Substitutions in a minibinder against a SnoaL-like domain protein

The target is a SnoaL-like domain protein from Pseudomonadota: MTWQRTSINIRGANAMAETILQKRVLDYFRGVDQEDLALILTTLCQDCLFSVETHGIVLKGHQEISGMFQRLWSKHEWVRHDQFSFVENATNAEIATRFRVTNMLKTGQLVYKSNCNFFTLKDEKFHTVRVYMAGENTLNHADAD

The starting binder is: SDDEDRARRERYKRALRRIARGYTDEELEGLAEYLEERAARNPGTPRAQLLAELAQVVRDFLREKRAARRQGRKL

Co-folded model of the target and the binder:
């Protein structure tokens, strides 16, 4: 069972209603955008595998993933994720989303991307997060120059 | 210097307005709310002041966009 059916709100069958898997993804991205590490970590399994598939970067567990977000935030005035479109397989506890990324670097440059993530869940938390991003890797890149 | 800081802030504002042209009204409202929420987390800091200024740029743009739409123009 990919989520608790008794915990799904009454709008779970509505095609426009937010599913439990969608809410988990939105909570994760809200954490990223608000620089709220505690919120992000509530969405991740302790042993979560985080992989930037387009760039061959793999992080394992809360400590490495937290480090990545700290590096992301250290380079940006703000980061924003929106325009989410979801495809999910609830039976297999899988959800994918494509979305817009808009980041303002502390240098004054704006980065505008279209990305895709594929998530698997275990015990209502992300067990794997696979990232597919356009252009340069903004998640683990130390310096461009 | 204060002049260099002002110039940097103006660059941020111009870049934000350029990107915001591709946003819907709902997306602009969400962006403004996000920036305001970020500003409120550490009030009184230079970063919070910058974020609040950027939020205002977004809200001004949304107001201009709505006014232009009422006149049959695209901003």
């Amino acid at each position: 069972m990919t989520w608790q059916r008794t915990s799904i709100n009454i709008r779970g069958a509505n095609a426009m209603a937010e599913t439990i898997l969608q809410k988990r993804v939105l909570d994760y991205f809200r954490g990223v955008d608000q620089e709220d590490l505690a919120l992000i970590l509530t969405t991740l399994c302790q042993d979560c595998l985080f992989s930037v598939e387009t760039h061959g970067i793999v992080l394992k567990g809360h400590q490495e993933i937290s480090g990545m977000f700290q590096r992301l935030w250290s380079k940006h005035e703000w980061v924003r994720h929106d325009q989410f479109s979801f495809v999910e397989n609830a039976t297999n506890a899988e959800i994918a989303t494509r979305f817009r990324v808009t980041n303002m670097l502390k240098t004054g440059q704006l980065v505008y991307k279209s990305n895709c993530n594929f998530f698997t869940l275990k015990d209502e938390k992300f067990h794997t997060v696979r990232v597919y991003m356009a252009g340069e890797n903004t998640l683990n890149h130390a310096d461009a120059d | 210097s204060d002049d260099e800081d002002r110039a940097r802030r103006e660059r941020y504002k111009r870049a934000l307005r350029r990107i915001a042209r591709g946003y819907t009204d709902e997306e602009l409202e969400g962006l403004a709310e996000y920036l305001e929420e970020r500003a409120a987390r550490n009030p009184g800091t230079p970063r919070a002041q910058l974020l609040a200024e950027l939020a205002q740029v977004v809200r001004d743009f949304l107001r201009e966009k709505r006014a232009a739409r009422r006149q049959g123009r695209k901003l």

All structures and binding changes here come from computer prediction, and none is measured in the lab.

Round 1. L35Y/R38H is predicted to bind far worse than the starting binder, which remains the parent sequence. On the parent's helix 2, L35 rests against target W78, while R38 contacts target Q34 and forms a salt bridge with E35. The variant cannot be placed reliably, so its contacts offer no explanation.

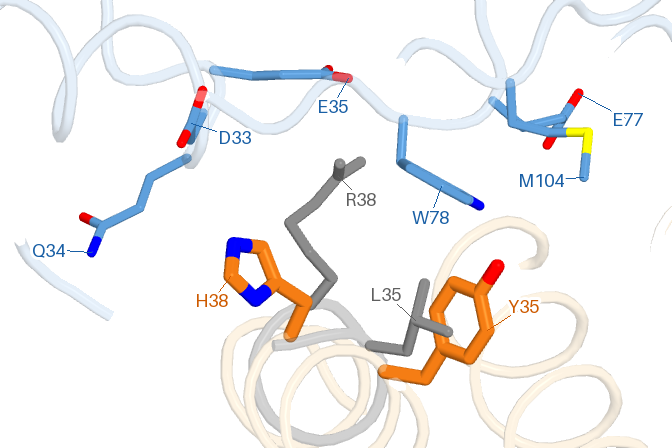
L35Y/R38H near target Q34, E35 and W78, with old side chains in gray, new ones in orange and target residues in blue. Only one of the repeated predictions is pictured each time, with dashes for its possible hydrogen bonds; some don't hold up in repeat predictions, and the text doesn't count them.

Round 2. Y12H/R38H scores about level with the parent sequence and is not kept. On helix 1, H12 preserves the tyrosine's contacts with target M104, K106 and G108. Binder H38 still touches target E35 but loses the salt bridge. Since R38H is tolerated here, L35Y is the likelier problem in round 1.

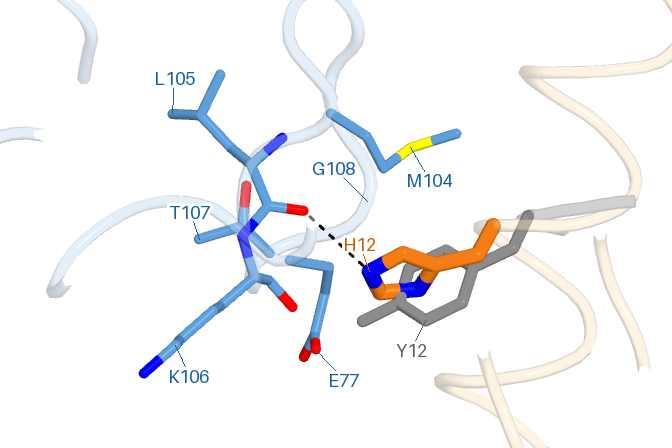
Y12H beside target E77, M104, K106 and G108.

Round 3. I19L/R41H far outperforms the parent sequence in silico and replaces it. The binder shifts: I19 on helix 1 lay against target L110 and Y112, whereas L19 sits on the strand residues S85, F86, V87, A96, T97 and R98. Binder R41 only grazed the target, and H41 makes no lasting contact. Leucine's shape may suit this strand surface, although the two substitutions are not tested separately.

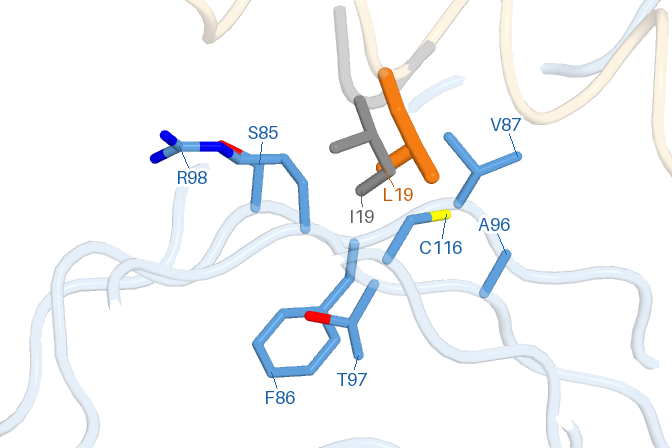
I19L in superposed binders, with target S85 to V87 and A96 to R98.

Round 4. Y12L/L19I scores far below the parent sequence. In the parent's new placement, Y12 lies against target F118, R130 and Y132 and hydrogen-bonds to R130, a bond leucine's side chain cannot make. The variant slips back toward the original site, with L12 on target M104 and G108, and I19 on target L110.

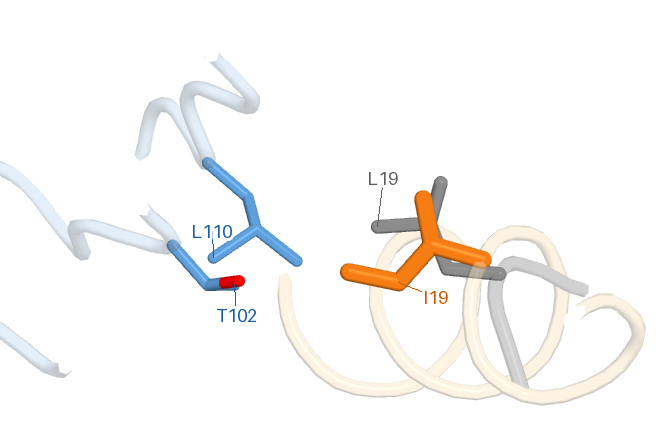
L19I in superposed binders, with target T102 and L110.

Round 5. With R8P/L51D, the modelled interaction gets much weaker. Binder position 8 loses contact with target R130. On helix 3, L51 covered target T54 and Y132, but the binder moves and D51 lands near the similarly charged target E77. Proline's disruption of helices and the loss of a hydrophobic contact may both contribute.

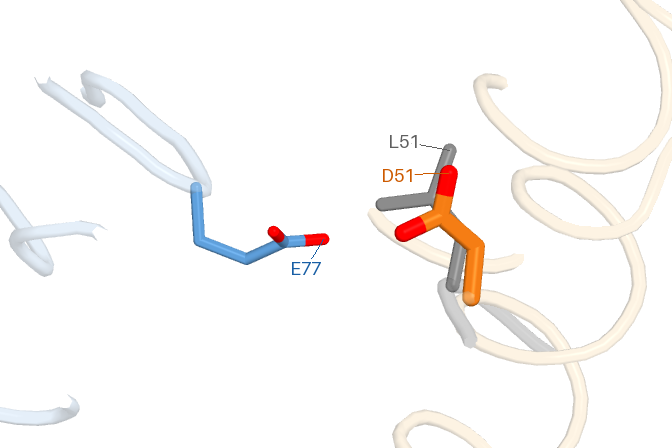
L51D in superposed binders, with target E77.

Round 6. R18I/L51V is predicted to bind better and becomes the parent sequence. On helix 1, R18 only brushed target V87, while I18 packs against it, a plausible hydrophobic gain. Binder V51 keeps the contact with target Y132, and a shift brings binder R38 against target H55. This round alone cannot divide the credit.

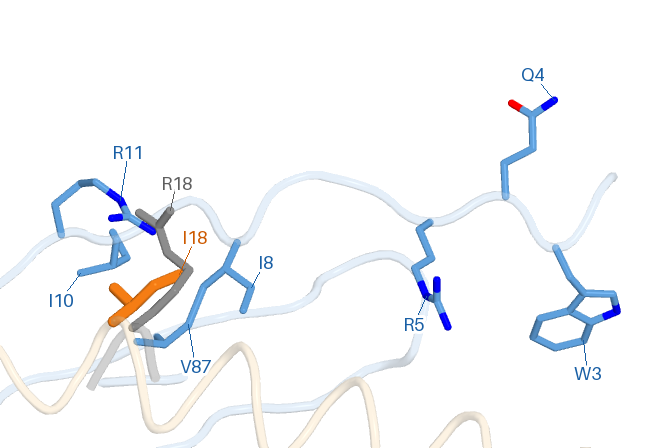
R18I near target W3, R5 and V87.

Round 7. R11V/R47A underperforms the parent sequence in silico by a wide margin. On helix 1, R11 touched target N92 and formed a salt bridge with E94, which V11 hardly reaches. On helix 3, R47 hydrogen-bonded to the backbone of target E53, whereas A47 has no stable partner. Both positions appear to need reach and polar groups.

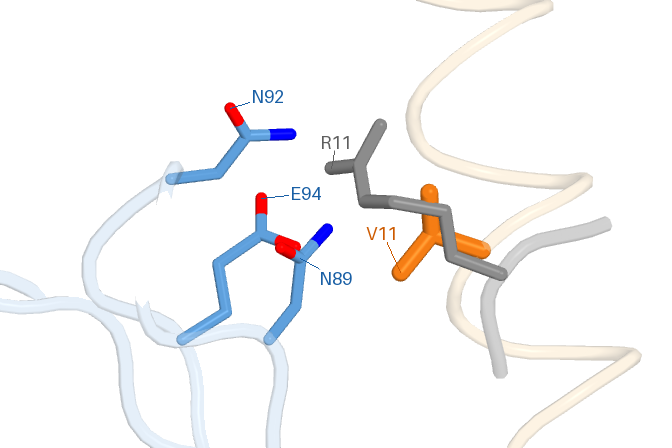
R11V beside target N89, N92 and E94.

Round 8. A15Q/I18L scores far below the parent sequence. The parent's A15 sits just at the edge of target V87, A96 and F118, and its I18 rests on V87. Glutamine might crowd this face of helix 1, but the variant yields no dependable model to check that against.

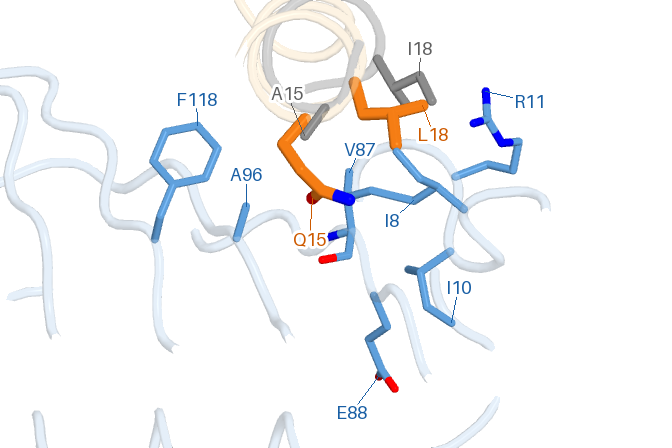
A15Q/I18L in superposed binders, with target V87, A96 and F118.

Round 9. A7L/E27R is predicted to bind far worse than the parent sequence. Binder A7 has no regular target contact, while E27 on helix 2 forms a salt bridge with target R98. Reversing that charge could cause repulsion, though the variant's placement is too uncertain to show it.

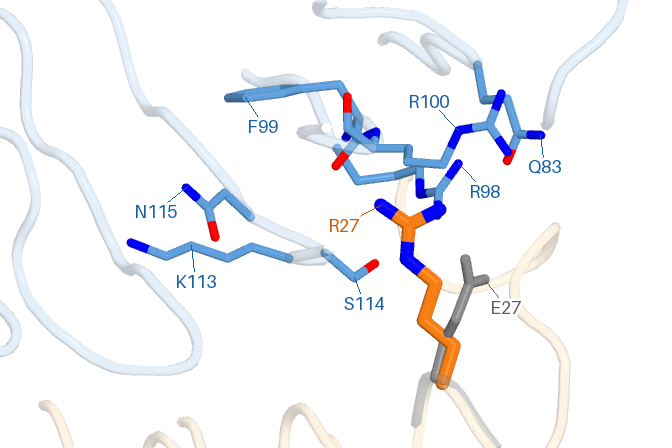
E27R in superposed binders, with target R98, R100 and S114.

Round 10. R38L/R47K makes the modelled interaction much weaker. The parent's R38 and R47 hydrogen-bond to a target loop, at the backbone of T54 and E53 respectively. The variant docks differently, with L38 at target Q34 and K47 at target E35 and E77. Keeping a positive charge at position 47 is not enough to hold this variant on the loop.

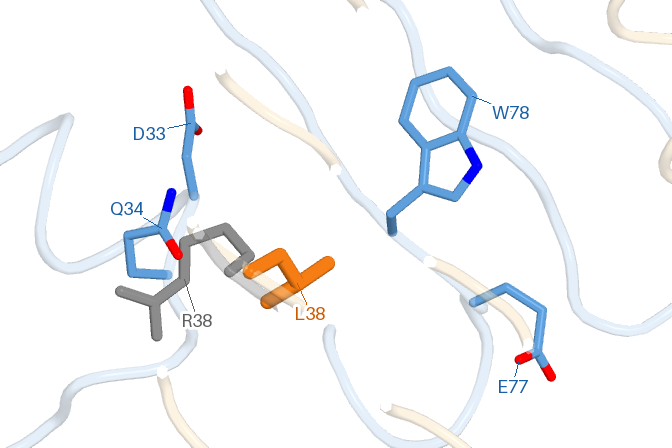
R38L in superposed binders, with target D33, Q34, E77 and W78.

Round 11. R11N scores far below the parent sequence. Binder N11 touches target W3 in place of N92 and E94, and binder Y12 loses contact with target Y132. This single substitution shows that R11 matters to the prediction, probably because a short, neutral side chain, like the valine in round 7, cannot form the salt bridge.

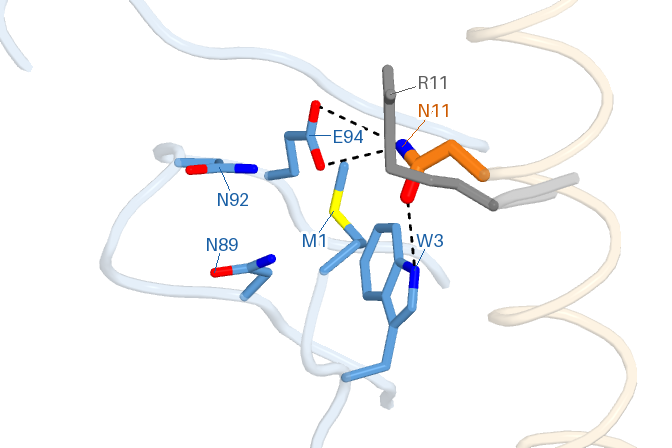
R11N near target W3, N92 and E94.

Round 12. A7W/E27W greatly underperforms the parent sequence in silico. Bulky rings replace the noncontacting A7 and the acid that pairs with target R98. No reliable complex emerges, so the cause is unresolved. As in round 9, either position could be responsible.

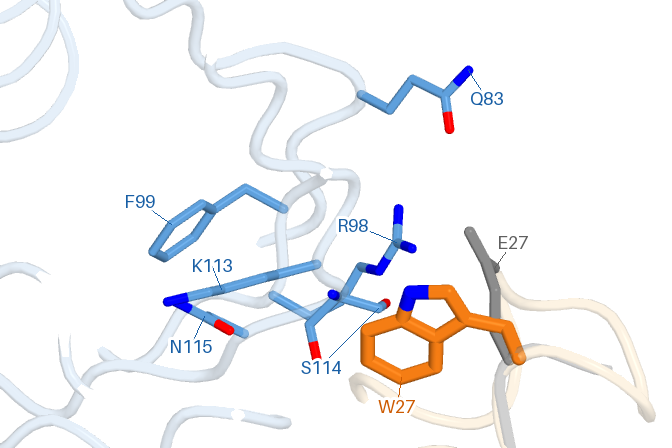
E27W in superposed binders, with target Q83, R98 and S114.

Round 13. Y12M/L19W is predicted to bind far worse than the parent sequence. The binder relocates: position 12 leaves target F118, R130 and Y132 for the region around M104, and position 19 leaves its strand patch for target T102 and L110. Methionine lacks tyrosine's ring and hydroxyl, and tryptophan may be too large for leucine's place.

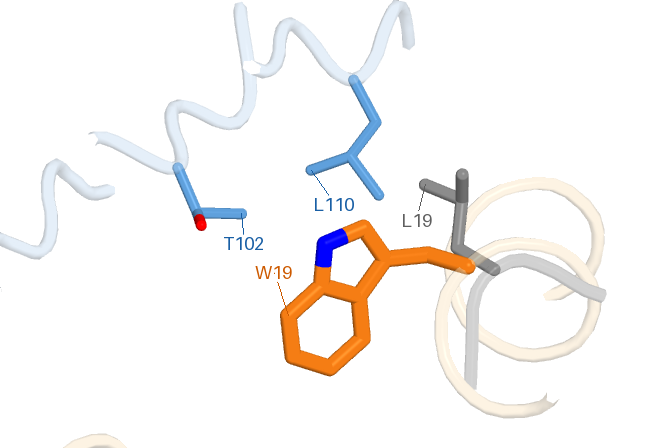
L19W in superposed binders, with target T102 and L110.

Round 14. Y23E scores above the parent sequence and takes its place. In the binder loop after helix 1, Y23 leaned on target R98, whereas E23 forms a salt bridge with it. Binder E27 gives up its own bridge to R98, binder L31 gains contact with that arginine, and binder R11 leaves target N92. The loop may be the better place from which to offer a negative charge.

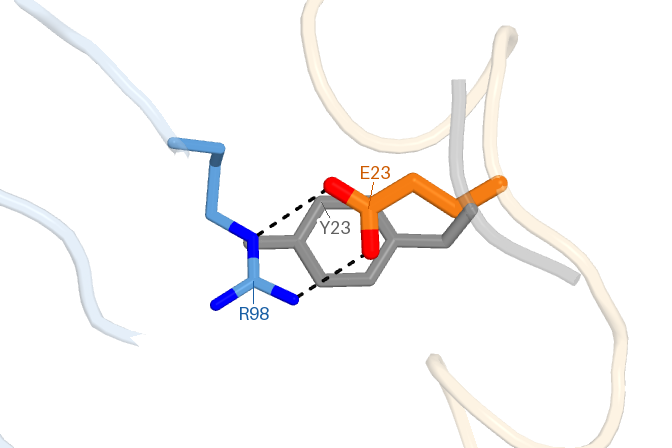
Y23E in superposed binders, with target R98.

Round 15. With L19D, the modelled interaction gets much weaker. The parent's L19 covers a partly hydrophobic patch that includes target F86, V87 and A96. The variant has no trustworthy placement, but burying a short, charged side chain there would probably be costly.

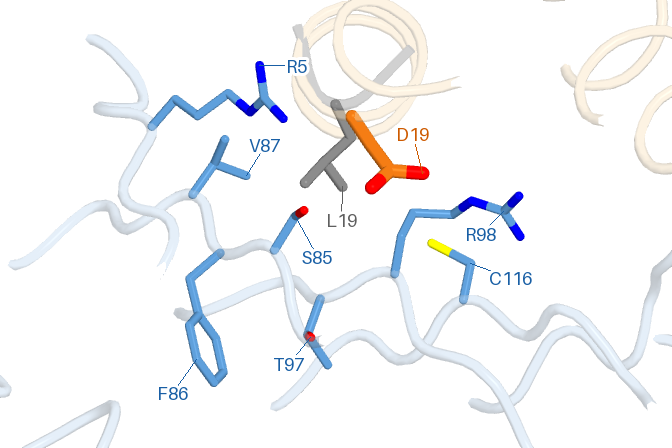
L19D in superposed binders, with target S85, F86, V87 and R98.

Round 16. A15E/Y34F falls far below the parent sequence in score. In the parent, A15 now touches target W3, and Y34 on helix 2 lies against target M133 and A134. The variant binds elsewhere in the model, with F34 at target D33, W78 and R80, and E15 making only glancing contacts. Together with round 8, this suggests that position 15 prefers a small residue, although losing the tyrosine hydroxyl may also matter.

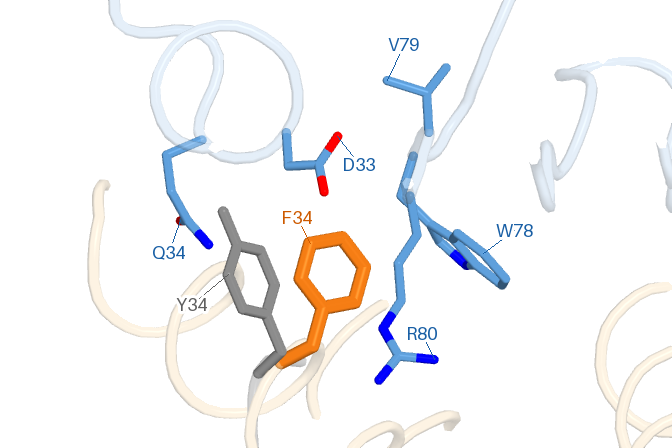
Y34F in superposed binders, with target D33, W78 and R80.

Round 17. I18R is predicted to bind far worse than the parent sequence. Binder I18 nestles against target W3, R5 and V87, whereas R18 finds no consistent partner and the binder docks differently. Arginine probably sacrifices hydrophobic packing and may be repelled by target R5. This supports a role for R18I in the gain of round 6.

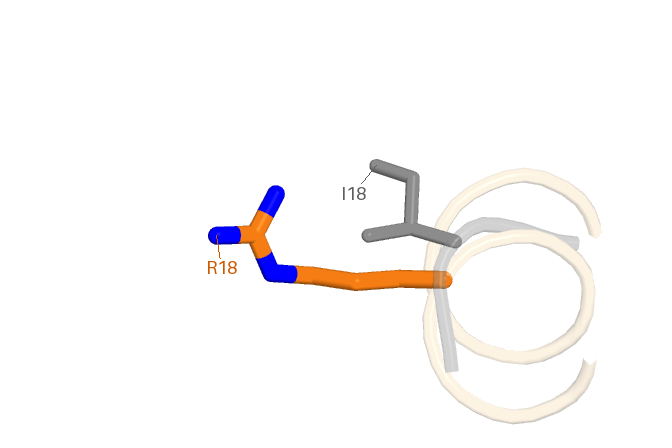
I18R in superposed binders, with no target residues drawn.

The best design comes from round 14, carries R18I/I19L/Y23E/R41H/L51V, and is predicted to bind far better than the start, with a confidently modelled interface: SDDEDRARRERYKRALRILARGETDEELEGLAEYLEERAAHNPGTPRAQLVAELAQVVRDFLREKRAARRQGRKL

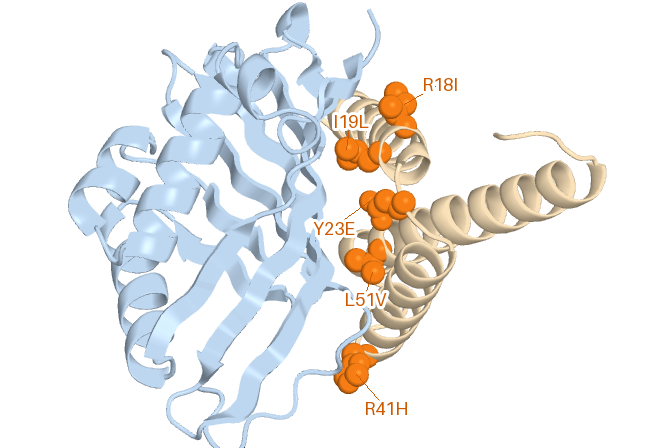
The whole final complex, with the target in pale blue, the binder in pale orange and side chains that differ from the start as orange spheres.

The predictions favor a binder that covers the target's strands around V87, R98, F118 and Y132 over one that sits near W78 and M104. Single substitutions give the firmest guidance: aliphatic side chains at binder positions 18 and 19, here isoleucine and leucine, arginine at 11 to pair with target E94, and glutamate at 23 to pair with target R98.

Paired substitutions suggest, less firmly, keeping the binder's tyrosines at 12 and 34, a small residue at 15, a hydrophobic residue at 51 against target Y132, and arginines at 38 and 47 to reach the target's loop backbone. The predictions disfavor charges at the packing positions 18, 19 and probably 51, and a short, neutral residue at 11. Tryptophan at 19 and proline within helix 1 are also suspect.